Reading a minibinder against a CheW-like domain, one replacement at a time

An arginine gives this target site its character: a positive charge set among leucines, valines and other oily residues. A binder here has to cover greasy surface and also give that charge a partner. The target is a CheW-like domain-containing protein from a Chloroflexaceae bacterium, and the binder is a minibinder of 76 residues. The structures and binding effects described here are plausible, but all were computed and none was measured, so whether any of these designs really binds is unknown.

Target sequence: MNLSAHMLLSVEVAGAMYVVQREHIGAMRGIFRPADLEYPDEHGRPMLTRRLADLFALTDSAAPPPTRQHALIVPTRRRSVALLVDRVDELDLSGALINNIQPLPDVLARRLGRPWFSGVLVWEEWCQLVLDLRRIAQDVLKLPA

Starting binder sequence: MREEYLEIAKKLVEKEPLSGKQKEPLARFLANLMEDFGITEEEVKEAVKELAKKIKKIIAESGDDNVIKSFIKKSS

This is the structural model for those sequences.
Amino acid sequence: MNLSAHMLLSVEVAGAMYVVQREHIGAMRGIFRPADLEYPDEHGRPMLTRRLADLFALTDSAAPPPTRQHALIVPTRRRSVALLVDRVDELDLSGALINNIQPLPDVLARRLGRPWFSGVLVWEEWCQLVLDLRRIAQDVLKLPA
Amino acid sequence: MREEYLEIAKKLVEKEPLSGKQKEPLARFLANLMEDFGITEEEVKEAVKELAKKIKKIIAESGDDNVIKSFIKKSS
Repeated sequence: MNLSAHMLLSVEVAGAMYVVQREHIGAMRGIFRPADLEYPDEHGRPMLTRRLADLFALTDSAAPPPTRQHALIVPTRRRSVALLVDRVDELDLSGALINNIQPLPDVLARRLGRPWFSGVLVWEEWCQLVLDLRRIAQDVLKLPA
Repeated sequence: MREEYLEIAKKLVEKEPLSGKQKEPLARFLANLMEDFGITEEEVKEAVKELAKKIKKIIAESGDDNVIKSFIKKSS
């Protein structure tokens, strides 16, 4: 796998930080209002959009939605999926972190049980789950809306 | 984050031979897993041992910075 320091991003979902690979993301868009989600996919249909917080079952139904979100446009073989996160940050990769992405410990892999978590990034100030955005997007496409 | 989960995670991480800089992010990570994904204290205890070993191995191998930086530069 050819990863570089600038090819990783940190994303916030419901107060927790995760790592994603930038190469999985075809485009990013700021979402400030509902109308910002009303753009077509590559086939002229409304973009299929899901919040990662909802997919992870982390939203409190009583909580107000965030005022700003970011859409990570993830292309798949069939169509692109917009995955919404609360914040996107650049990772400070001083110390070159590619070898720091490790397989999940077996006990965690069994408990999480989802193919969405491809590993864990471990370093001095960083311990974060690594998301497989392509697998998440593929699974979103397999489910009726 | 629930403070009781953080305290549980800190106690378990303190038993591992790691530096304070390594312990804090590990404890926060584990506490988040307990809160968000229902990971139990016993599962965290097992995971801490595995993660501490991975952290120690990574630190021992950190002298490969040039290889890692070269790999990063070639990815684009």

The arginine is the target's Arg111. In the starting model, Glu43 on the binder's helix 3 formed a salt bridge with it. Nearby, Leu33, Ile39 and Ala47 of the binder met the target's Leu108, while Phe29 on helix 2 lay against Val120, Cys127, Gln128 and Leu129. Further along helix 3, Leu51 touched Pro105 and Ile58 reached Asn100, Gln102 and Val122. Each round below made one or more replacements in the incumbent, the best design so far, and a changed design took its place only if it was predicted to be better.

The first round made two replacements on helix 3, E43Y and L51Y. Together they were predicted to be very harmful, and the incumbent stayed. Glu43 had paired with Arg111 and also touched Val107, while Leu51 had rested on Pro105. Neither new tyrosine could be placed with confidence, so there are no new contacts to read. Tyrosine carries no negative charge to offer Arg111, which may be part of the reason, but the pair cannot be separated.

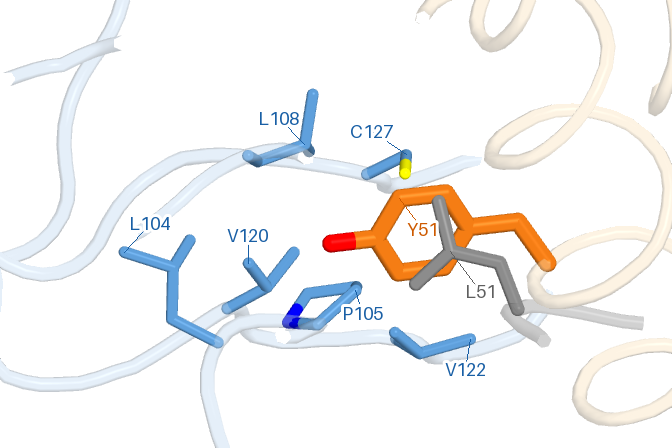
Close-up of L51Y, with the old side chain in gray, the new one in orange and target residues including Pro105, Leu108 and Val120 in blue. Throughout, dashed lines are the polar contacts of just the one model drawn; a bond that most other predictions lack is treated as absent in the text.

The second round paired F29V on helix 2 with I39F in the loop between helices 2 and 3. The pair was predicted to weaken binding, so neither was kept. Phe29 had touched four target residues, and Val29 kept only Cys127. Phe39 held Leu108 and Arg111 and added Leu112, yet the design still fell behind. Valine is much smaller than phenylalanine, and the surface it left uncovered probably cost more than Phe39 gained.

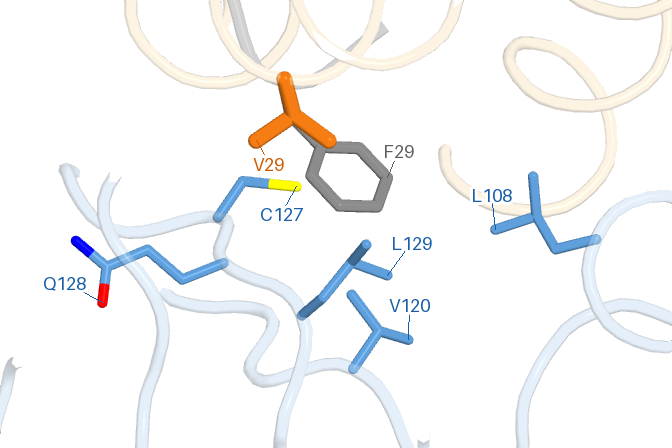
Close-up of F29V beside the target's Val120, Cys127, Gln128 and Leu129.

The third round combined E46L and L51Y on helix 3 with K73G in a loop near the binder's end. The prediction was a large loss, and the incumbent was unchanged. Glu46 had touched Val107 and Leu51 had touched Pro105, while Lys73 had no steady contact with the target. None of the three new residues was placed with confidence, so the contacts do not explain the result or show which replacement was to blame.

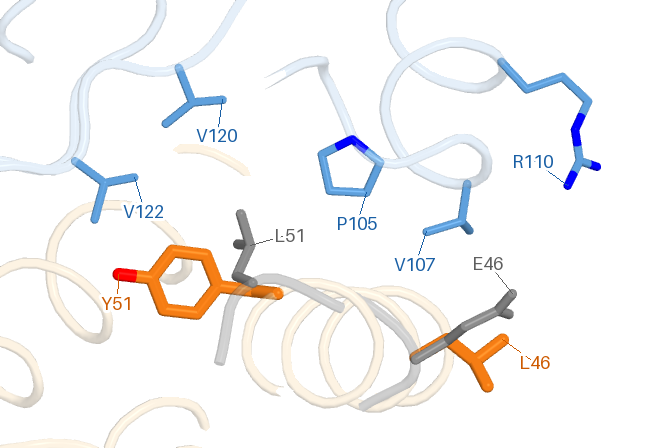
Close-up of E46L and L51Y, with the target's Pro105, Val107 and Val120 among the residues drawn.

The fourth round brought N32R on helix 2, K54Q on helix 3 and S70K on helix 4. This trio was predicted to be helpful, and all three replacements were carried forward. Asn32 had only grazed Ala16; Arg32 lay against it, and its side chain hydrogen-bonded to the backbone of Gly15. Gln54 kept the old lysine's contact with Gln102 and added a side-chain hydrogen bond to the backbone of Pro103. Lys70 made no steady contact. The two new hydrogen bonds are the likeliest source of the gain, though the three were never tested apart.

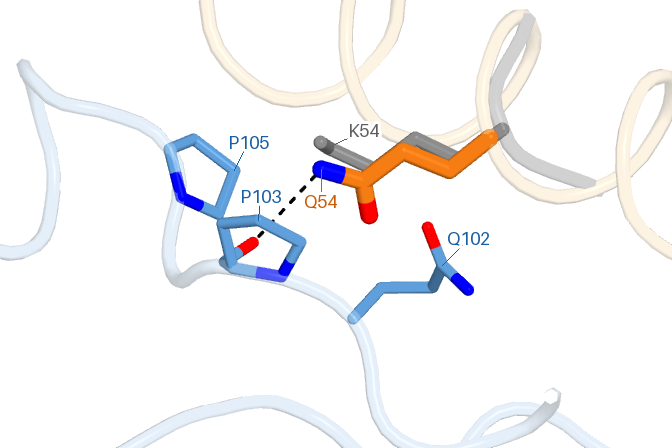
Close-up of K54Q beside the target's Gln102, Pro103 and Pro105.

The fifth round tried Q22F on helix 2, A47N on helix 3 and K74P in the loop near the end. It was predicted to be severely harmful, and the incumbent held. Phe22 did find Trp123, where Gln22 had made only slight contact with Glu124. Asn47, however, lost the firm contact Ala47 had made with Leu108, and elsewhere Phe37 came away from Phe56 and Ile58 from Val122. Position 74 touched nothing steadily before or after. A polar asparagine facing an oily leucine is a plausible part of the trouble.

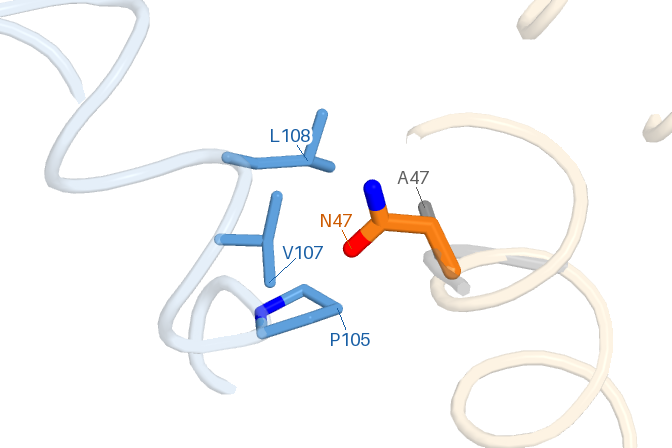
Close-up of A47N with the target's Pro105, Val107 and Leu108.

The sixth round made a single replacement, E43F. It was predicted to weaken binding, and Glu43 stayed. Phe43 still touched both Val107 and Arg111, but the salt bridge was gone. Because nothing else was changed, this is a clean comparison: contact alone did not make up for the missing negative charge, or so the model suggests.

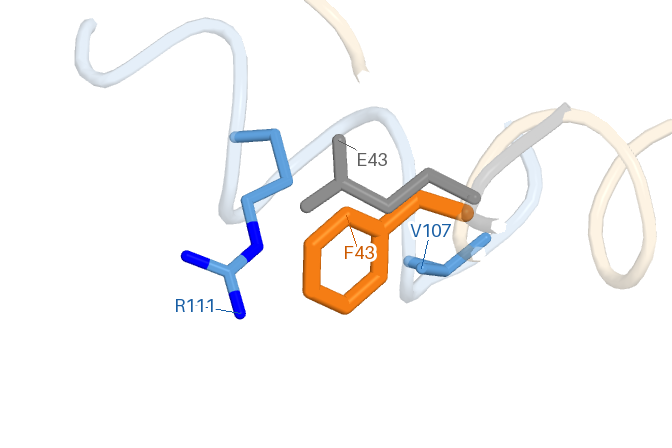
Close-up of E43F beside the target's Val107 and Arg111.

The seventh round joined D36E, near the end of helix 2, to I39T in the loop. The two were predicted to be harmful together and were dropped. Asp36 had rested on Leu58, whereas Glu36 made only weak contacts there and with Ala16 and Tyr18. Thr39 likewise loosened its hold on Leu108 and Arg111. The binder also shifted on the target, and Phe37 lost Phe56, though Arg32 gained a side-chain hydrogen bond to the backbone of Met17. Threonine is more polar than isoleucine, which may suit Leu108 poorly.

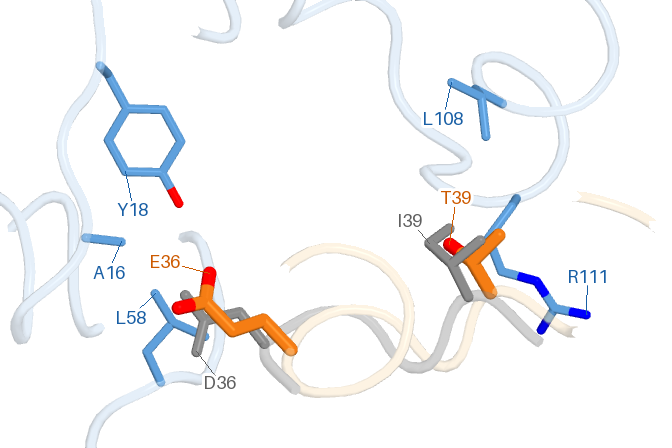
Close-up of D36E and I39T, with the target's Leu58, Leu108 and Arg111 among the residues drawn.

The eighth round changed three places on helix 2: P25Y, L26V and R32N, the last restoring the starting residue. The set was predicted to be harmless but no improvement, so the incumbent kept its place. Tyr25 held Glu125 just as Pro25 had, and Val26 settled against Cys127, which Leu26 had met only lightly. Asn32 lost Arg32's contacts with Gly15 and Ala16. The binder shifted too, bringing Gln22 to Glu124 and Ile58 to Trp123. Gains and losses may simply have balanced.

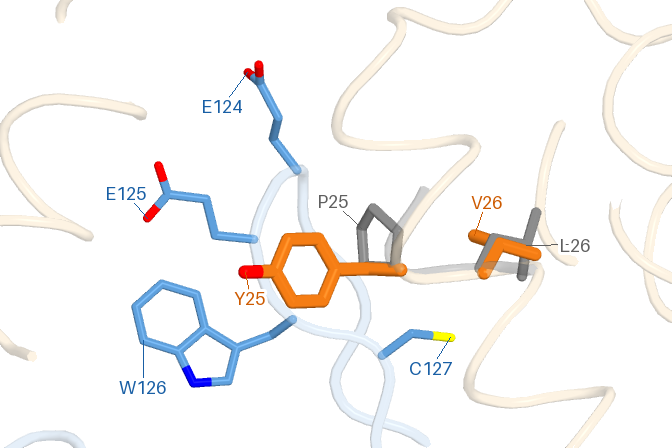
Close-up of P25Y and L26V beside the target's Glu124, Glu125, Trp126 and Cys127.

The ninth round put in two large aromatic side chains, A47W on helix 3 and I68F on helix 4. A large loss was predicted, and neither was adopted. Both newcomers found partners: Trp47 touched Pro105, Leu108 and Val120, and Phe68 touched Trp123. But the binder moved, and contacts from Phe37 to Phe56, Glu46 to Val107 and Glu50 to Pro105 were lost. Tryptophan is far bulkier than alanine, so it may have forced the neighboring contacts apart.

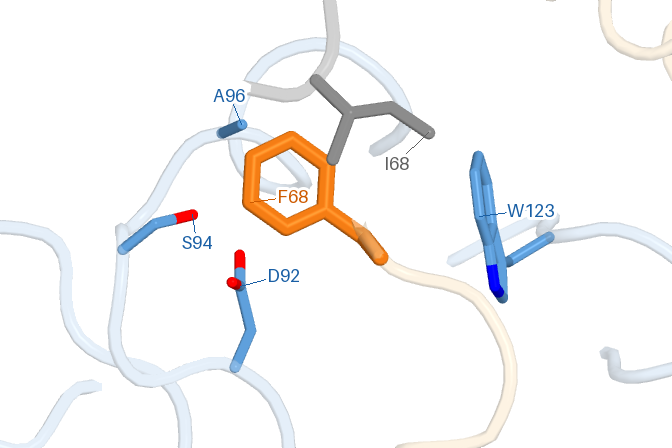
Close-up of I68F near the target's Ala96 and Trp123, with the old binder laid onto the new pose.

The tenth round made L51W on helix 3 and I68S on helix 4. Binding was predicted to weaken, and the incumbent remained. Trp51 touched Pro105 and Val120, exactly as Leu51 had, while Ser68 lost the slight contacts Ile68 had made with Ala96 and Leu97. The pose shifted again. Leu33 left Leu108, Gln54 lost both Gln102 and its hydrogen bond to Pro103, and Glu50 came close to Asp106, another negative charge, while its side chain hydrogen-bonded to that residue's backbone. The bulk of tryptophan may have driven the shift, but the pairing leaves this open.

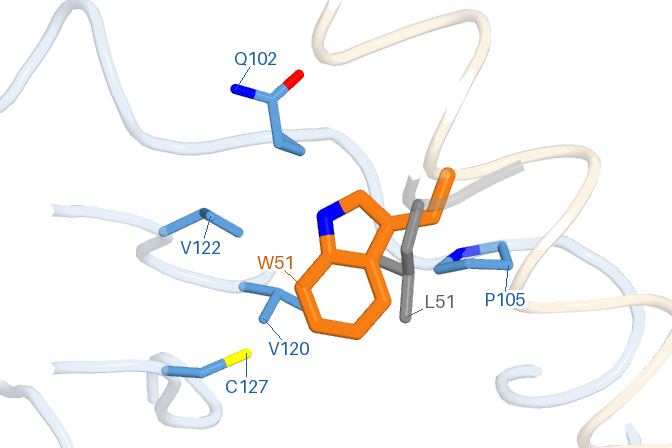
Close-up of L51W, with the target's Gln102, Pro105 and Val120 among the residues drawn.

The eleventh round made Q22M and P25A, both on helix 2. Together they were predicted to strengthen binding, and both were carried forward. Met22 lay against Val122, where Gln22 had only brushed Glu124. Ala25 kept Glu125 and added Trp126. Nearby, Lys21 formed a salt bridge with Glu125 and Leu26 reached Cys127, although Ile58 lost Val122. An oily methionine beside an oily valine is a sensible match, but credit belongs to the pair.

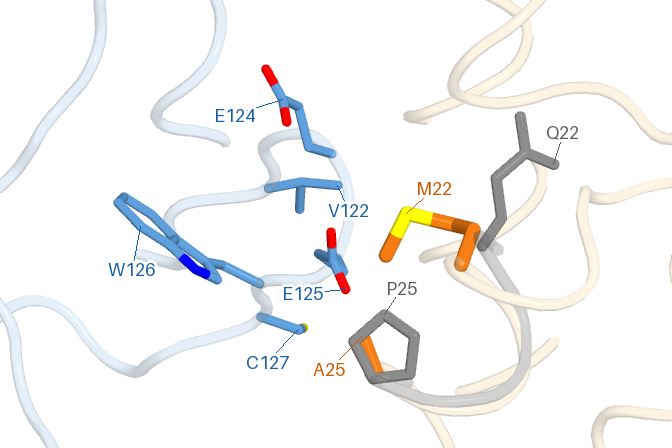
Close-up of Q22M and P25A, with the target's Val122, Glu125 and Trp126 among the residues drawn.

The twelfth round replaced M22K on helix 2, G38W in the loop and E50M on helix 3. The trio was predicted to be harmful, and Met22, Gly38 and Glu50 stayed. Lys22 gave up Val122 for a faint contact with Glu124. Trp38 met Arg111 no more firmly than Gly38 had, and Met50 held Pro105 as Glu50 had. The pose shifted, and Lys21 no longer rested on Glu125. Losing an oily contact at position 22 may have contributed.

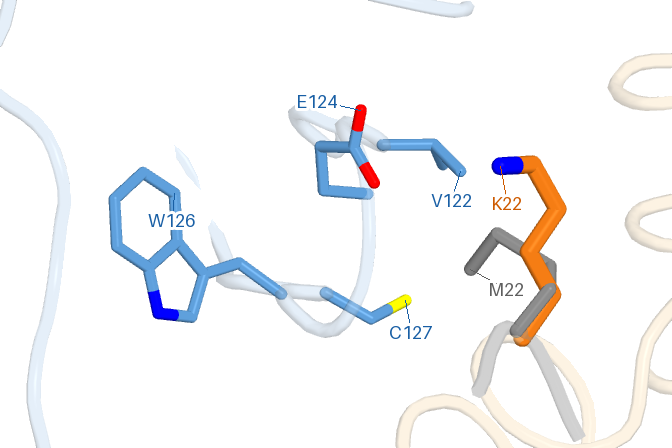
Close-up of M22K, with the target's Val122 and Glu124 among the residues drawn.

The thirteenth round made one replacement, I39V, in the loop. It was predicted to be helpful and joined the incumbent. Val39 touched the same two residues as Ile39, Leu108 and Arg111, so the local contacts do not explain the gain. The visible difference lay at Ile58, which regained Val122, reached Asn99 and made a backbone hydrogen bond to it. Valine is slightly smaller, and that may have let the binder settle a little differently.

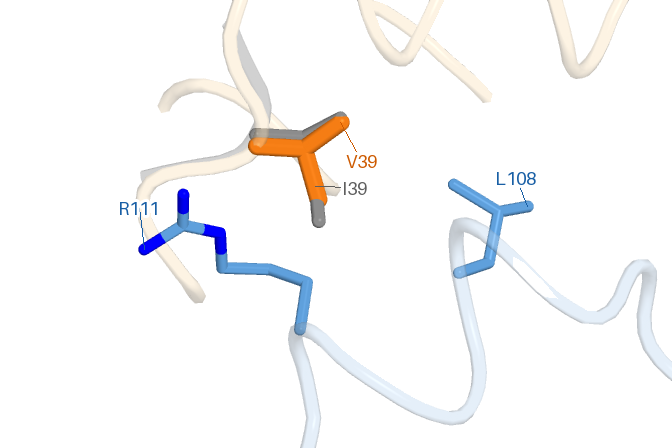
Close-up of I39V beside the target's Leu108 and Arg111.

The fourteenth round tested A47G alone on helix 3. It was predicted to weaken binding, and Ala47 was retained. Gly47 kept only slight contacts with Pro105, Val107 and Leu108. Leu33 lost Leu129, Phe37 lost Phe56 and Val39 lost Leu108, while Phe29 gained Leu104. Glycine has no side chain to lay against Leu108, which is a likely reason for the loss.

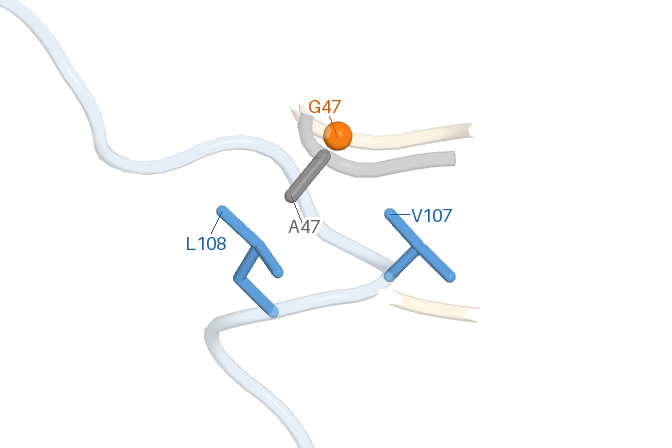
Close-up of A47G beside the target's Val107 and Leu108.

The fifteenth round repeated A47G and added G20E at helix 2. This combination, too, was predicted to be harmful, and the incumbent stood. Glu20 made no steady contact, as Gly20 had made none. Gly47 again had only a weak hold on Leu108, and Phe37 and Val39 lost the same partners as before; Leu26 also lost Cys127. The missing alanine side chain probably mattered here as well.

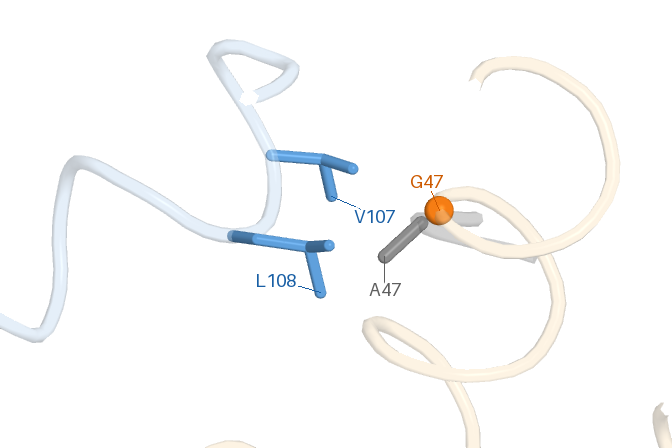
Close-up of A47G, made together with G20E, beside the target's Val107 and Leu108.

The sixteenth round made F29L on helix 2. It was predicted to weaken binding, so Phe29 remained. Leu29 kept Cys127 but lost Val120, Gln128 and Leu129. Leu51 gained Val120, yet the hydrogen bonds to Asn99 from Ile58's backbone and from Glu61 disappeared. Leucine is oily but smaller and not aromatic, and it probably covers less of this patch.

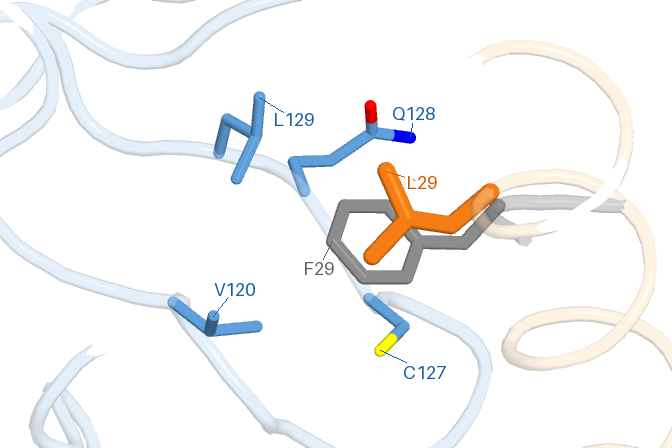
Close-up of F29L beside the target's Val120, Cys127, Gln128 and Leu129.

The best design was therefore the one reached with I39V. It carries N32R, K54Q, S70K, Q22M, P25A and I39V, and is predicted to bind far better than the start. In its final model, Lys70 also forms a salt bridge with Glu124.

Final binder sequence: MREEYLEIAKKLVEKEPLSGKMKEALARFLARLMEDFGVTEEEVKEAVKELAKQIKKIIAESGDDNVIKKFIKKSS

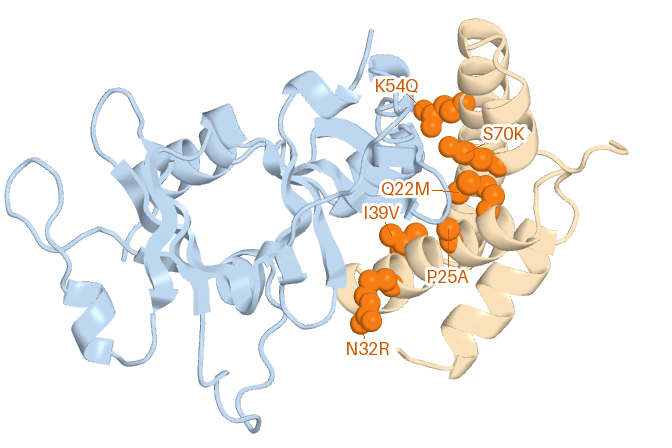
The whole final complex, with the target in pale blue, the binder in pale orange and the side chains that differ from the start as orange spheres.

What the predictions favor is a binder that covers the oily patch with side chains of the right size and places charge where the target offers its opposite. Position 43 wants a negative charge for Arg111: phenylalanine alone was worse, and tyrosine failed in a pair. Position 29 wants phenylalanine, since leucine alone was worse and valine lost ground in a pair. Position 47 wants alanine: glycine was too little, while asparagine and tryptophan both appeared in badly losing combinations. Position 39 favors valine over isoleucine, while phenylalanine and threonine there fell short in company. Leucine at 51 outlasted tyrosine and tryptophan, though never in a test of its own.

Elsewhere the lessons are softer. Methionine at 22 suits Val122 and alanine at 25 suits Glu125 and Trp126, but they arrived together. Arg32, Gln54 and Lys70 also came as a set, and undoing Arg32 among other replacements made no clear difference. Lysines at 21 and 70 can answer the target's Glu125 and Glu124. What to avoid is trading away the charge at 43, shrinking Phe29, or crowding helix 3 with large aromatics; a new contact was often no compensation for those lost around it.